Sequence changes in a minibinder against a Rosenbergiella DUF4440 domain-containing protein

Target sequence: MIDTLKQLELALQGKQRKDPQWLDAILHKDFREITRSGLIVDRTQTIVALLQQAEIPHYSSDNFILTQPTPESALLTYRTRLSDGSEVTLRSSYWLWQDNVGWQLYFHQGTAERLR

Starting binder, 94 residues: SKEEEAIKITEKIIKLIEKDPEATDPKVEKLLKKLQKIVKNYPFDPKIEKVAKEIANVVYAFLYAQDGIPAKLAKKQLKKLLKKLKKLVKEAQQ

A model of the two together, with the target as the first chain:
Amino acid sequence: MIDTLKQLELALQGKQRKDPQWLDAILHKDFREITRSGLIVDRTQTIVALLQQAEIPHYSSDNFILTQPTPESALLTYRTRLSDGSEVTLRSSYWLWQDNVGWQLYFHQGTAERLR
Amino acid sequence: SKEEEAIKITEKIIKLIEKDPEATDPKVEKLLKKLQKIVKNYPFDPKIEKVAKEIANVVYAFLYAQDGIPAKLAKKQLKKLLKKLKKLVKEAQQ
């Protein structure tokens, strides 16, 4: 379970994010996100923004924690950073299982990690 | 001129991203909308238009994609495009 959702998150970080057919399959019809900038971004805006991106950044991801409130829903939290260790972001993703479709991303939020 | 305005907008966006990598100041989004409006409505030289559109696309991806362009990468791309824009605008003015 966690490995499946982890791989989907890693695919979203990589070259798969440039495939509009895959994005259409993996993003829930009501998907939205809240960005690090404090903006609410809908499904269409997210797809356009990902497709317009010229260079795909190289992230490392760690601290994956999965919680399933129901068998058909999963909250995945984790941390990303750029390869040089900068731009550390704490992330939350809410996944829904859809019969005959599989897991779809319903909600995503990134928050800049606060230095303590 | 509209060419000079596009340059100024890009410079302001770069400075705002440098100061605030999360772009929490709504000014970045406002500047993007202004640039998009100029690019849509003003008949730039085709080479200048292409670069101005690329600048707008980088800022759009920076603002609206969570796993999209990090501030550091967006800034690098914008600085490269700004240099190209300034060169093309200077050449067009002779």

The site on this DUF4440 protein spans helix, strands and loops. The binder's third helix lies against target Leu39, Val41 and the stretch from Val48 to Gln53. The following loop, binder residues 65 to 70, reaches target Glu33, Arg91 and His108, and the fourth helix begins beside target Asp84 and Glu87.

All structures and effects of changes here are computed, not measured. Each trial alters the working design, meaning the best binder so far, and only improvements are carried forward.

Q: Binder Tyr60 rests on target Val48 and Ala49, and binder Leu73 on target Glu55 and Pro57. If you try p.Tyr60Phe + p.Leu73Lys, what outcome for binding do you anticipate?

A: A large predicted decline, with no reliable placement of the binder. Either the lost hydroxyl or the new charge could be responsible.

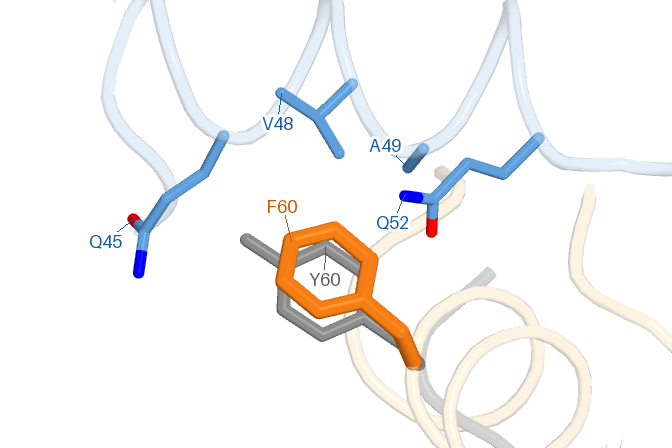
The p.Tyr60Phe change, old side chain gray and new orange, with target Gln45, Val48, Ala49 and Gln52 in blue. These views use one predicted model apiece and draw its polar contacts as dashes; some don't hold up in repeat predictions, and the text doesn't count them.

Q: Binder Ala65 sits against target Ala49 and Leu50. With p.Ala65Arg, is binding tightened or loosened?

A: Loosened, the prediction suggests. The bound arrangement becomes uncertain, perhaps because arginine is too long for a space that suits a methyl group.

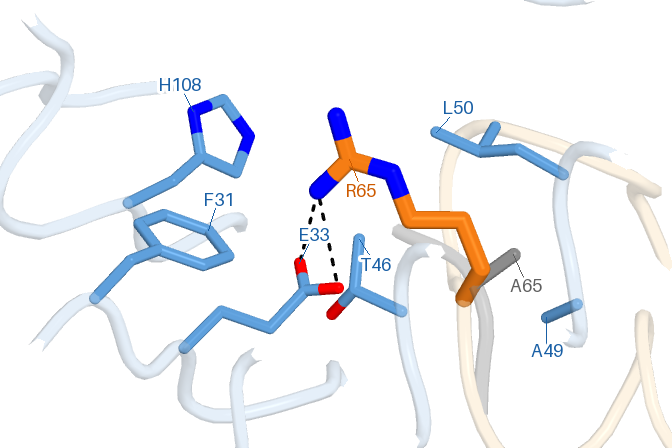
The p.Ala65Arg change with target Glu33, Ala49 and Leu50.

Q: Binder Pro70 touches target Pro57, Tyr59, Leu82 and Glu87. Is the p.Pro70Asn variant worse at binding than the working design?

A: No, they are predicted to be comparable. Asparagine still meets target Pro57 and Leu82, which may suffice, although binder Asp67 loses its salt bridge to target Arg91.

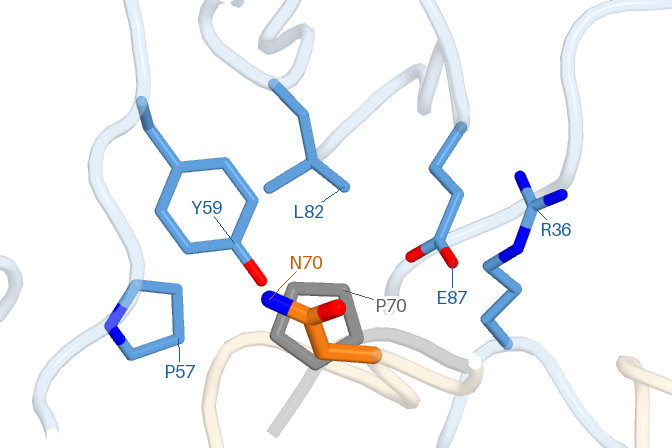
The p.Pro70Asn change with target Pro57, Tyr59 and Leu82.

Q: Binder Ala61, in the third helix, touches target Gln53. What do you anticipate from p.Ala61Thr?

A: Essentially no change in predicted binding. Threonine keeps that contact and hydrogen-bonds to the backbone of target Ala49, a gain possibly offset by its poorer fit to a helix.

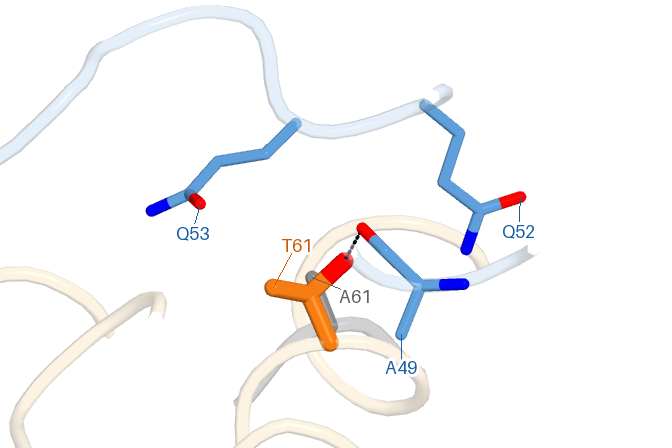
The p.Ala61Thr change with target Ala49, Gln52 and Gln53.

Q: Binder Tyr60 covers target Val48 and Ala49, and the backbone of binder Ala71 hydrogen-bonds to target Glu87. Does p.Tyr60Pro + p.Ala71Gly tighten or loosen binding?

A: It loosens it, as modelled, and leaves no dependable picture of the complex. Proline removes the aromatic ring and probably disrupts the third helix, though glycine may contribute.

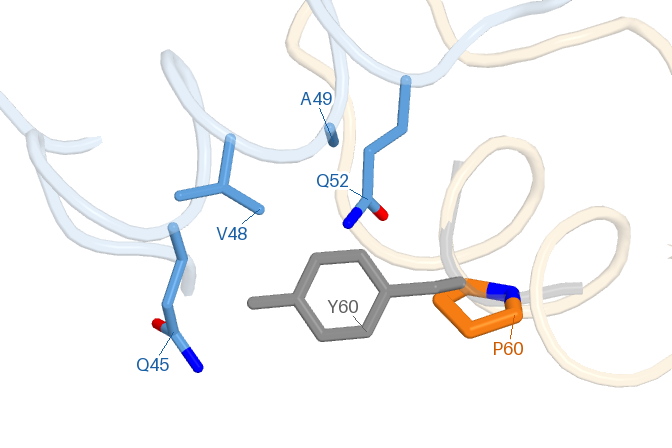
The p.Tyr60Pro change with target Val48 and Ala49.

Q: Binder Glu29, in the second helix, leans on target Leu39. Is p.Glu29Arg worse at binding than the working design?

A: Yes, it is predicted to be worse. The binder's position becomes unclear, and the old contact with leucine does not explain why reversing the charge matters.

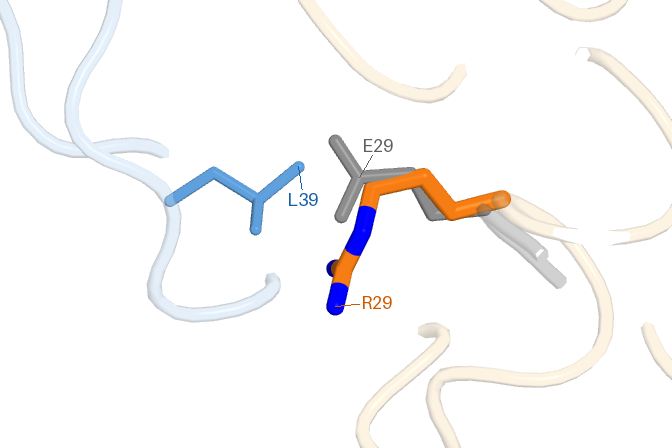
The p.Glu29Arg change with target Leu39.

Q: Binder Tyr64 lies on target Leu39 and Val41, and binder Pro70 on the target patch around Tyr59. What do you expect of p.Tyr64Val + p.Pro70Leu?

A: A steep decline in predicted binding, with no trustworthy bound structure. Since position 70 tolerates asparagine, losing tyrosine's cover of the nonpolar strand residues is the likelier cause, but leucine may also fit badly.

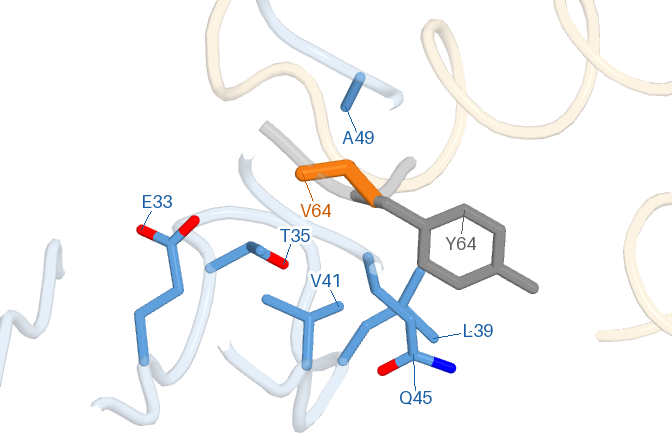
The p.Tyr64Val change with target Leu39, Val41 and Gln45.

Q: Binder Asn57 meets target Gln52, while binder Gln77, in the fourth helix, grazes target Glu55. With p.Asn57Asp + p.Gln77Asp, is binding tightened or loosened?

A: Seemingly neither, by the prediction. Binder Asp57 keeps its contact, and Asp77 brings a negative charge near target Glu55, a repulsion that water may soften.

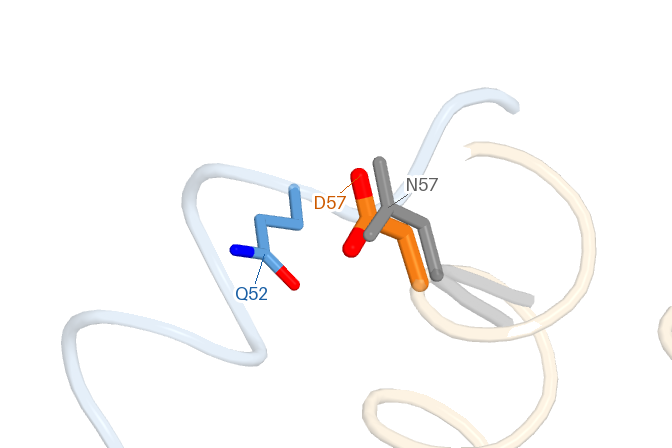
The p.Asn57Asp change with target Gln52.

Q: Binder Ala61 touches target Gln53, and binder Ala71 bonds through its backbone to target Glu87. Does p.Ala61Gly + p.Ala71Gly bind worse than the working design?

A: No, computed binding is similar. Both glycines only skim the target, so neither methyl group seems essential. This also points to proline as the trouble in p.Tyr60Pro + p.Ala71Gly.

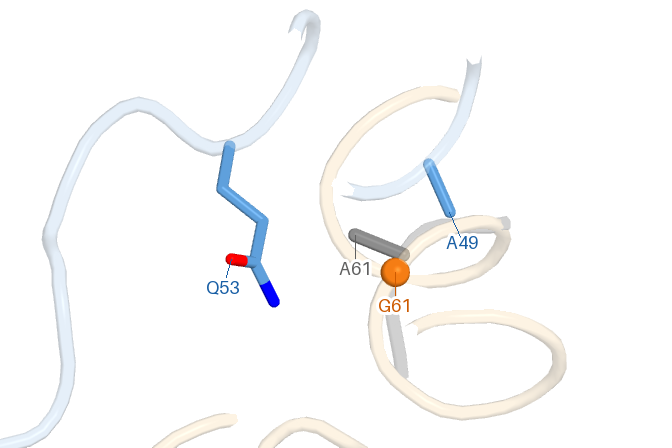
The p.Ala61Gly change with target Ala49 and Gln53.

Q: Binder Leu73 rests against target Glu55 and Pro57. If you try p.Leu73Ile, what follows?

A: Essentially no predicted change. Isoleucine shifts to target Leu82, and binder Ala71 loses its hydrogen bond to target Glu87. One nonpolar contact apparently stands in for another.

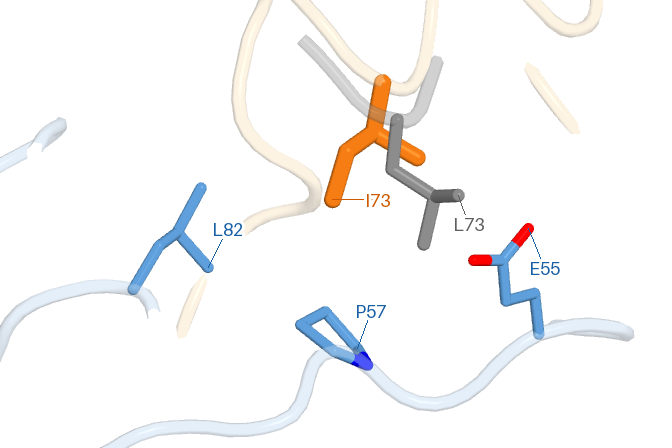
The p.Leu73Ile change with target Glu55, Pro57 and Leu82.

Q: Binder Gln66 touches target Glu33, hydrogen-bonds to target His108 and makes a backbone bond to target Arg91. With p.Gln66Leu, is binding tightened or loosened?

A: Tightened, as modelled, and the change is kept. Leucine nestles against target Leu12, Thr46, Leu50 and His108, with backbone bonds to target Glu33 and Arg91. Burying nonpolar surface probably helps. Binder Asp67 also switches its salt bridge from target Arg91 to Arg36.

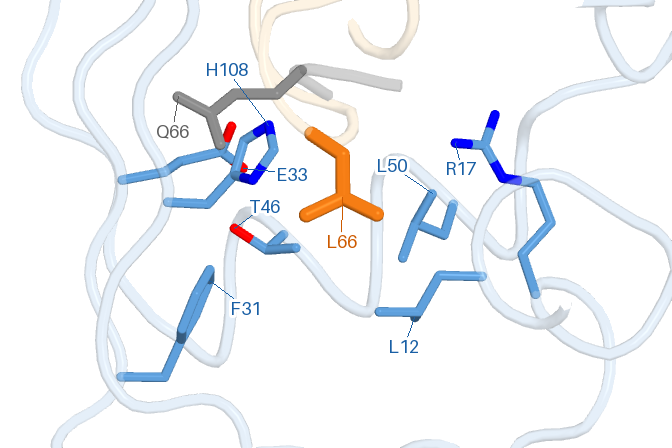
The p.Gln66Leu change with target Leu12, Thr46, Leu50 and His108.

Q: Binder Ala23, in a loop, brushes target Ser37, and binder Leu66 occupies the pocket by target Leu12 and Leu50. Is p.Ala23Glu + p.Leu66Met worse than the working design?

A: Yes, predicted binding is worse. Binder Glu23 finds no lasting partner, while methionine reaches target Phe31 and Leu105 but leaves Leu50. Binder Glu22 loses its hold on target Arg36 and Ser37, which may explain the decline, though neither change is isolated here.

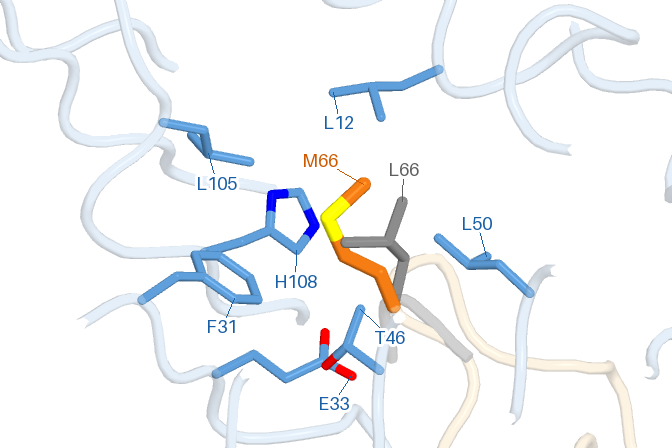
The p.Leu66Met change with target Leu12, Phe31 and Leu105.

Q: Binder Glu22 contacts target Arg36, Ser37 and Ala112, and binder Leu66 sits in the target's Leu12 pocket. What do you anticipate from p.Glu22Gln + p.Leu66Glu?

A: A predicted improvement, so both changes are kept. Binder Gln22 still touches target Arg36. Binder Glu66 lies along target Thr35, His108 and Gly110, forms a salt bridge with target Arg36 and hydrogen-bonds to its backbone. That pairing plausibly repays leaving the pocket, but the credit cannot be divided between the changes.

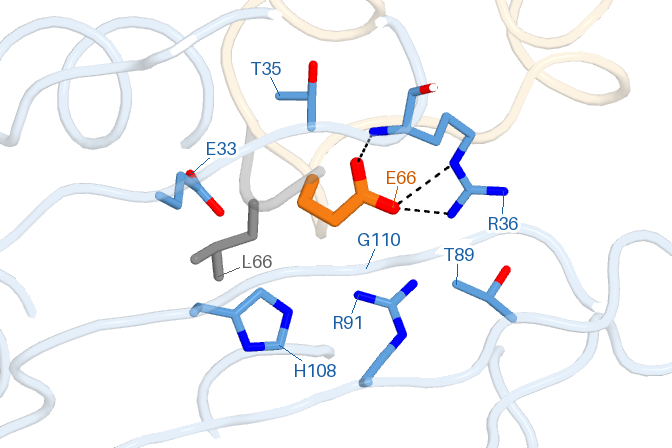
The p.Leu66Glu change with target Thr35, Arg36, His108 and Gly110.

Q: Binder Glu66 pairs with target Arg36, and binder Ile69 touches target Gln53. Does p.Glu66Leu + p.Ile69Gln tighten or loosen binding?

A: It loosens it, by the prediction. Leucine returns to the pocket, and glutamine hydrogen-bonds to the backbone of target Glu55. The cost may lie in the lost salt bridge, the lost isoleucine contact or both.

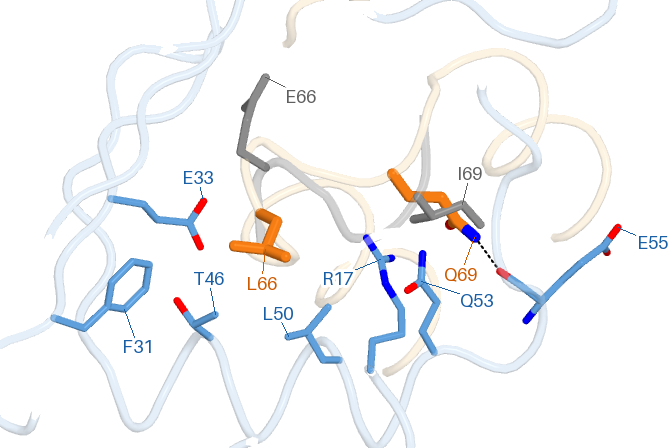
The p.Glu66Leu + p.Ile69Gln changes with target Glu33, Leu50, Gln53 and Glu55.

Q: Binder Gln22 rests on target Arg36, and binder Ala23 just reaches target Ser37. Is p.Gln22Asn + p.Ala23Gly worse at binding than the working design?

A: No, it is predicted to be better, and both changes are kept. Their contacts stay much the same, but binder Thr24 now meets target Ser37, suggesting that the loop settles more comfortably.

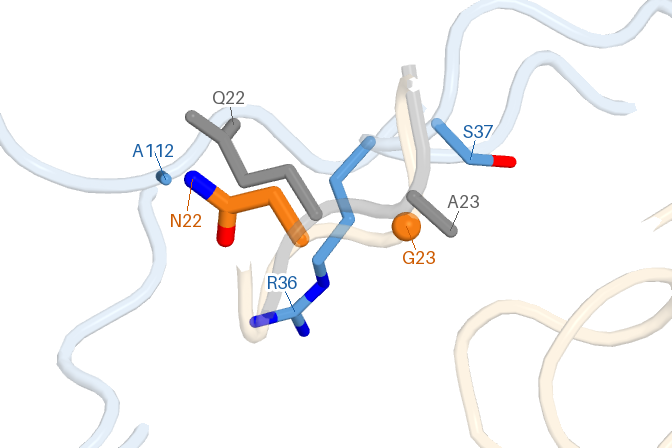
The p.Gln22Asn + p.Ala23Gly changes with target Arg36, Ser37 and Ala112.

Q: Binder Gly23 lightly touches target Ser37. What outcome do you expect from p.Gly23Ala?

A: Essentially no change in computed binding. Binder Asn22 and Ala23 gain backbone bonds to target Ser37 as binder Thr24 lets go of it. Glycine seems dispensable, so asparagine probably accounts for the preceding gain.

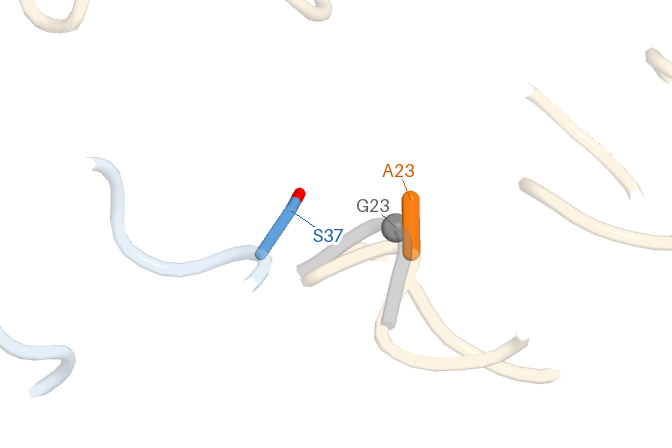
The p.Gly23Ala change with target Ser37.

Q: Binder Glu66 lies by target Thr35 and His108 and pairs with target Arg36. With p.Glu66Met, is binding tightened or loosened?

A: Seemingly neither, as modelled. Methionine enters the pocket of target Leu12, Phe31, Leu50 and Leu105, while binder Asn22 hydrogen-bonds to target Arg36. These gains may balance the lost salt bridge, and they hint that Glu23 is the liability in p.Ala23Glu + p.Leu66Met.

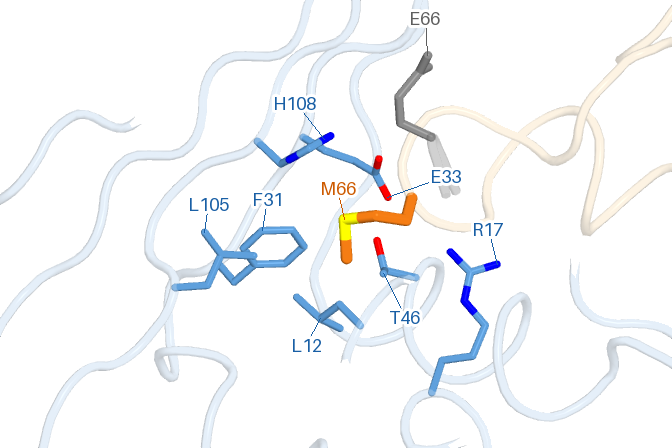
The p.Glu66Met change with target Leu12, Phe31, Leu105 and His108.

The best design overall carries p.Glu22Asn + p.Ala23Gly + p.Gln66Glu. It is predicted to bind far better than the start, with a confidently modelled interface.

Final binder: SKEEEAIKITEKIIKLIEKDPNGTDPKVEKLLKKLQKIVKNYPFDPKIEKVAKEIANVVYAFLYAEDGIPAKLAKKQLKKLLKKLKKLVKEAQQ

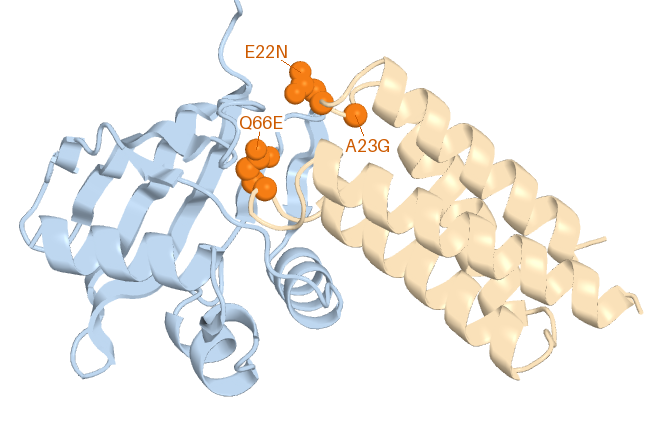
The whole final complex, target pale blue and binder pale orange, with side chains that differ from the start as orange spheres.

The predictions favor a binder whose third helix lays Tyr60 and Tyr64 over target Val48, Ala49, Leu39 and Val41, followed by a small residue at 65. Binder position 66 has two options: glutamate paired with target Arg36, or a nonpolar side chain such as methionine in the target's Leu12 pocket. A short, neutral amide appears to suit binder position 22. Binder Asp67 and Lys72 complement the charges of target Arg91 and Asp84, though neither is varied, and binder positions 57, 61, 70, 71, 73 and 77 accept some substitution.

The predictions disfavor arginine at binder position 29 or 65. On the less certain evidence of paired changes, they also argue against replacing the binder's Tyr60, Tyr64 or Ile69, and against placing glutamate at 23 or lysine at 73.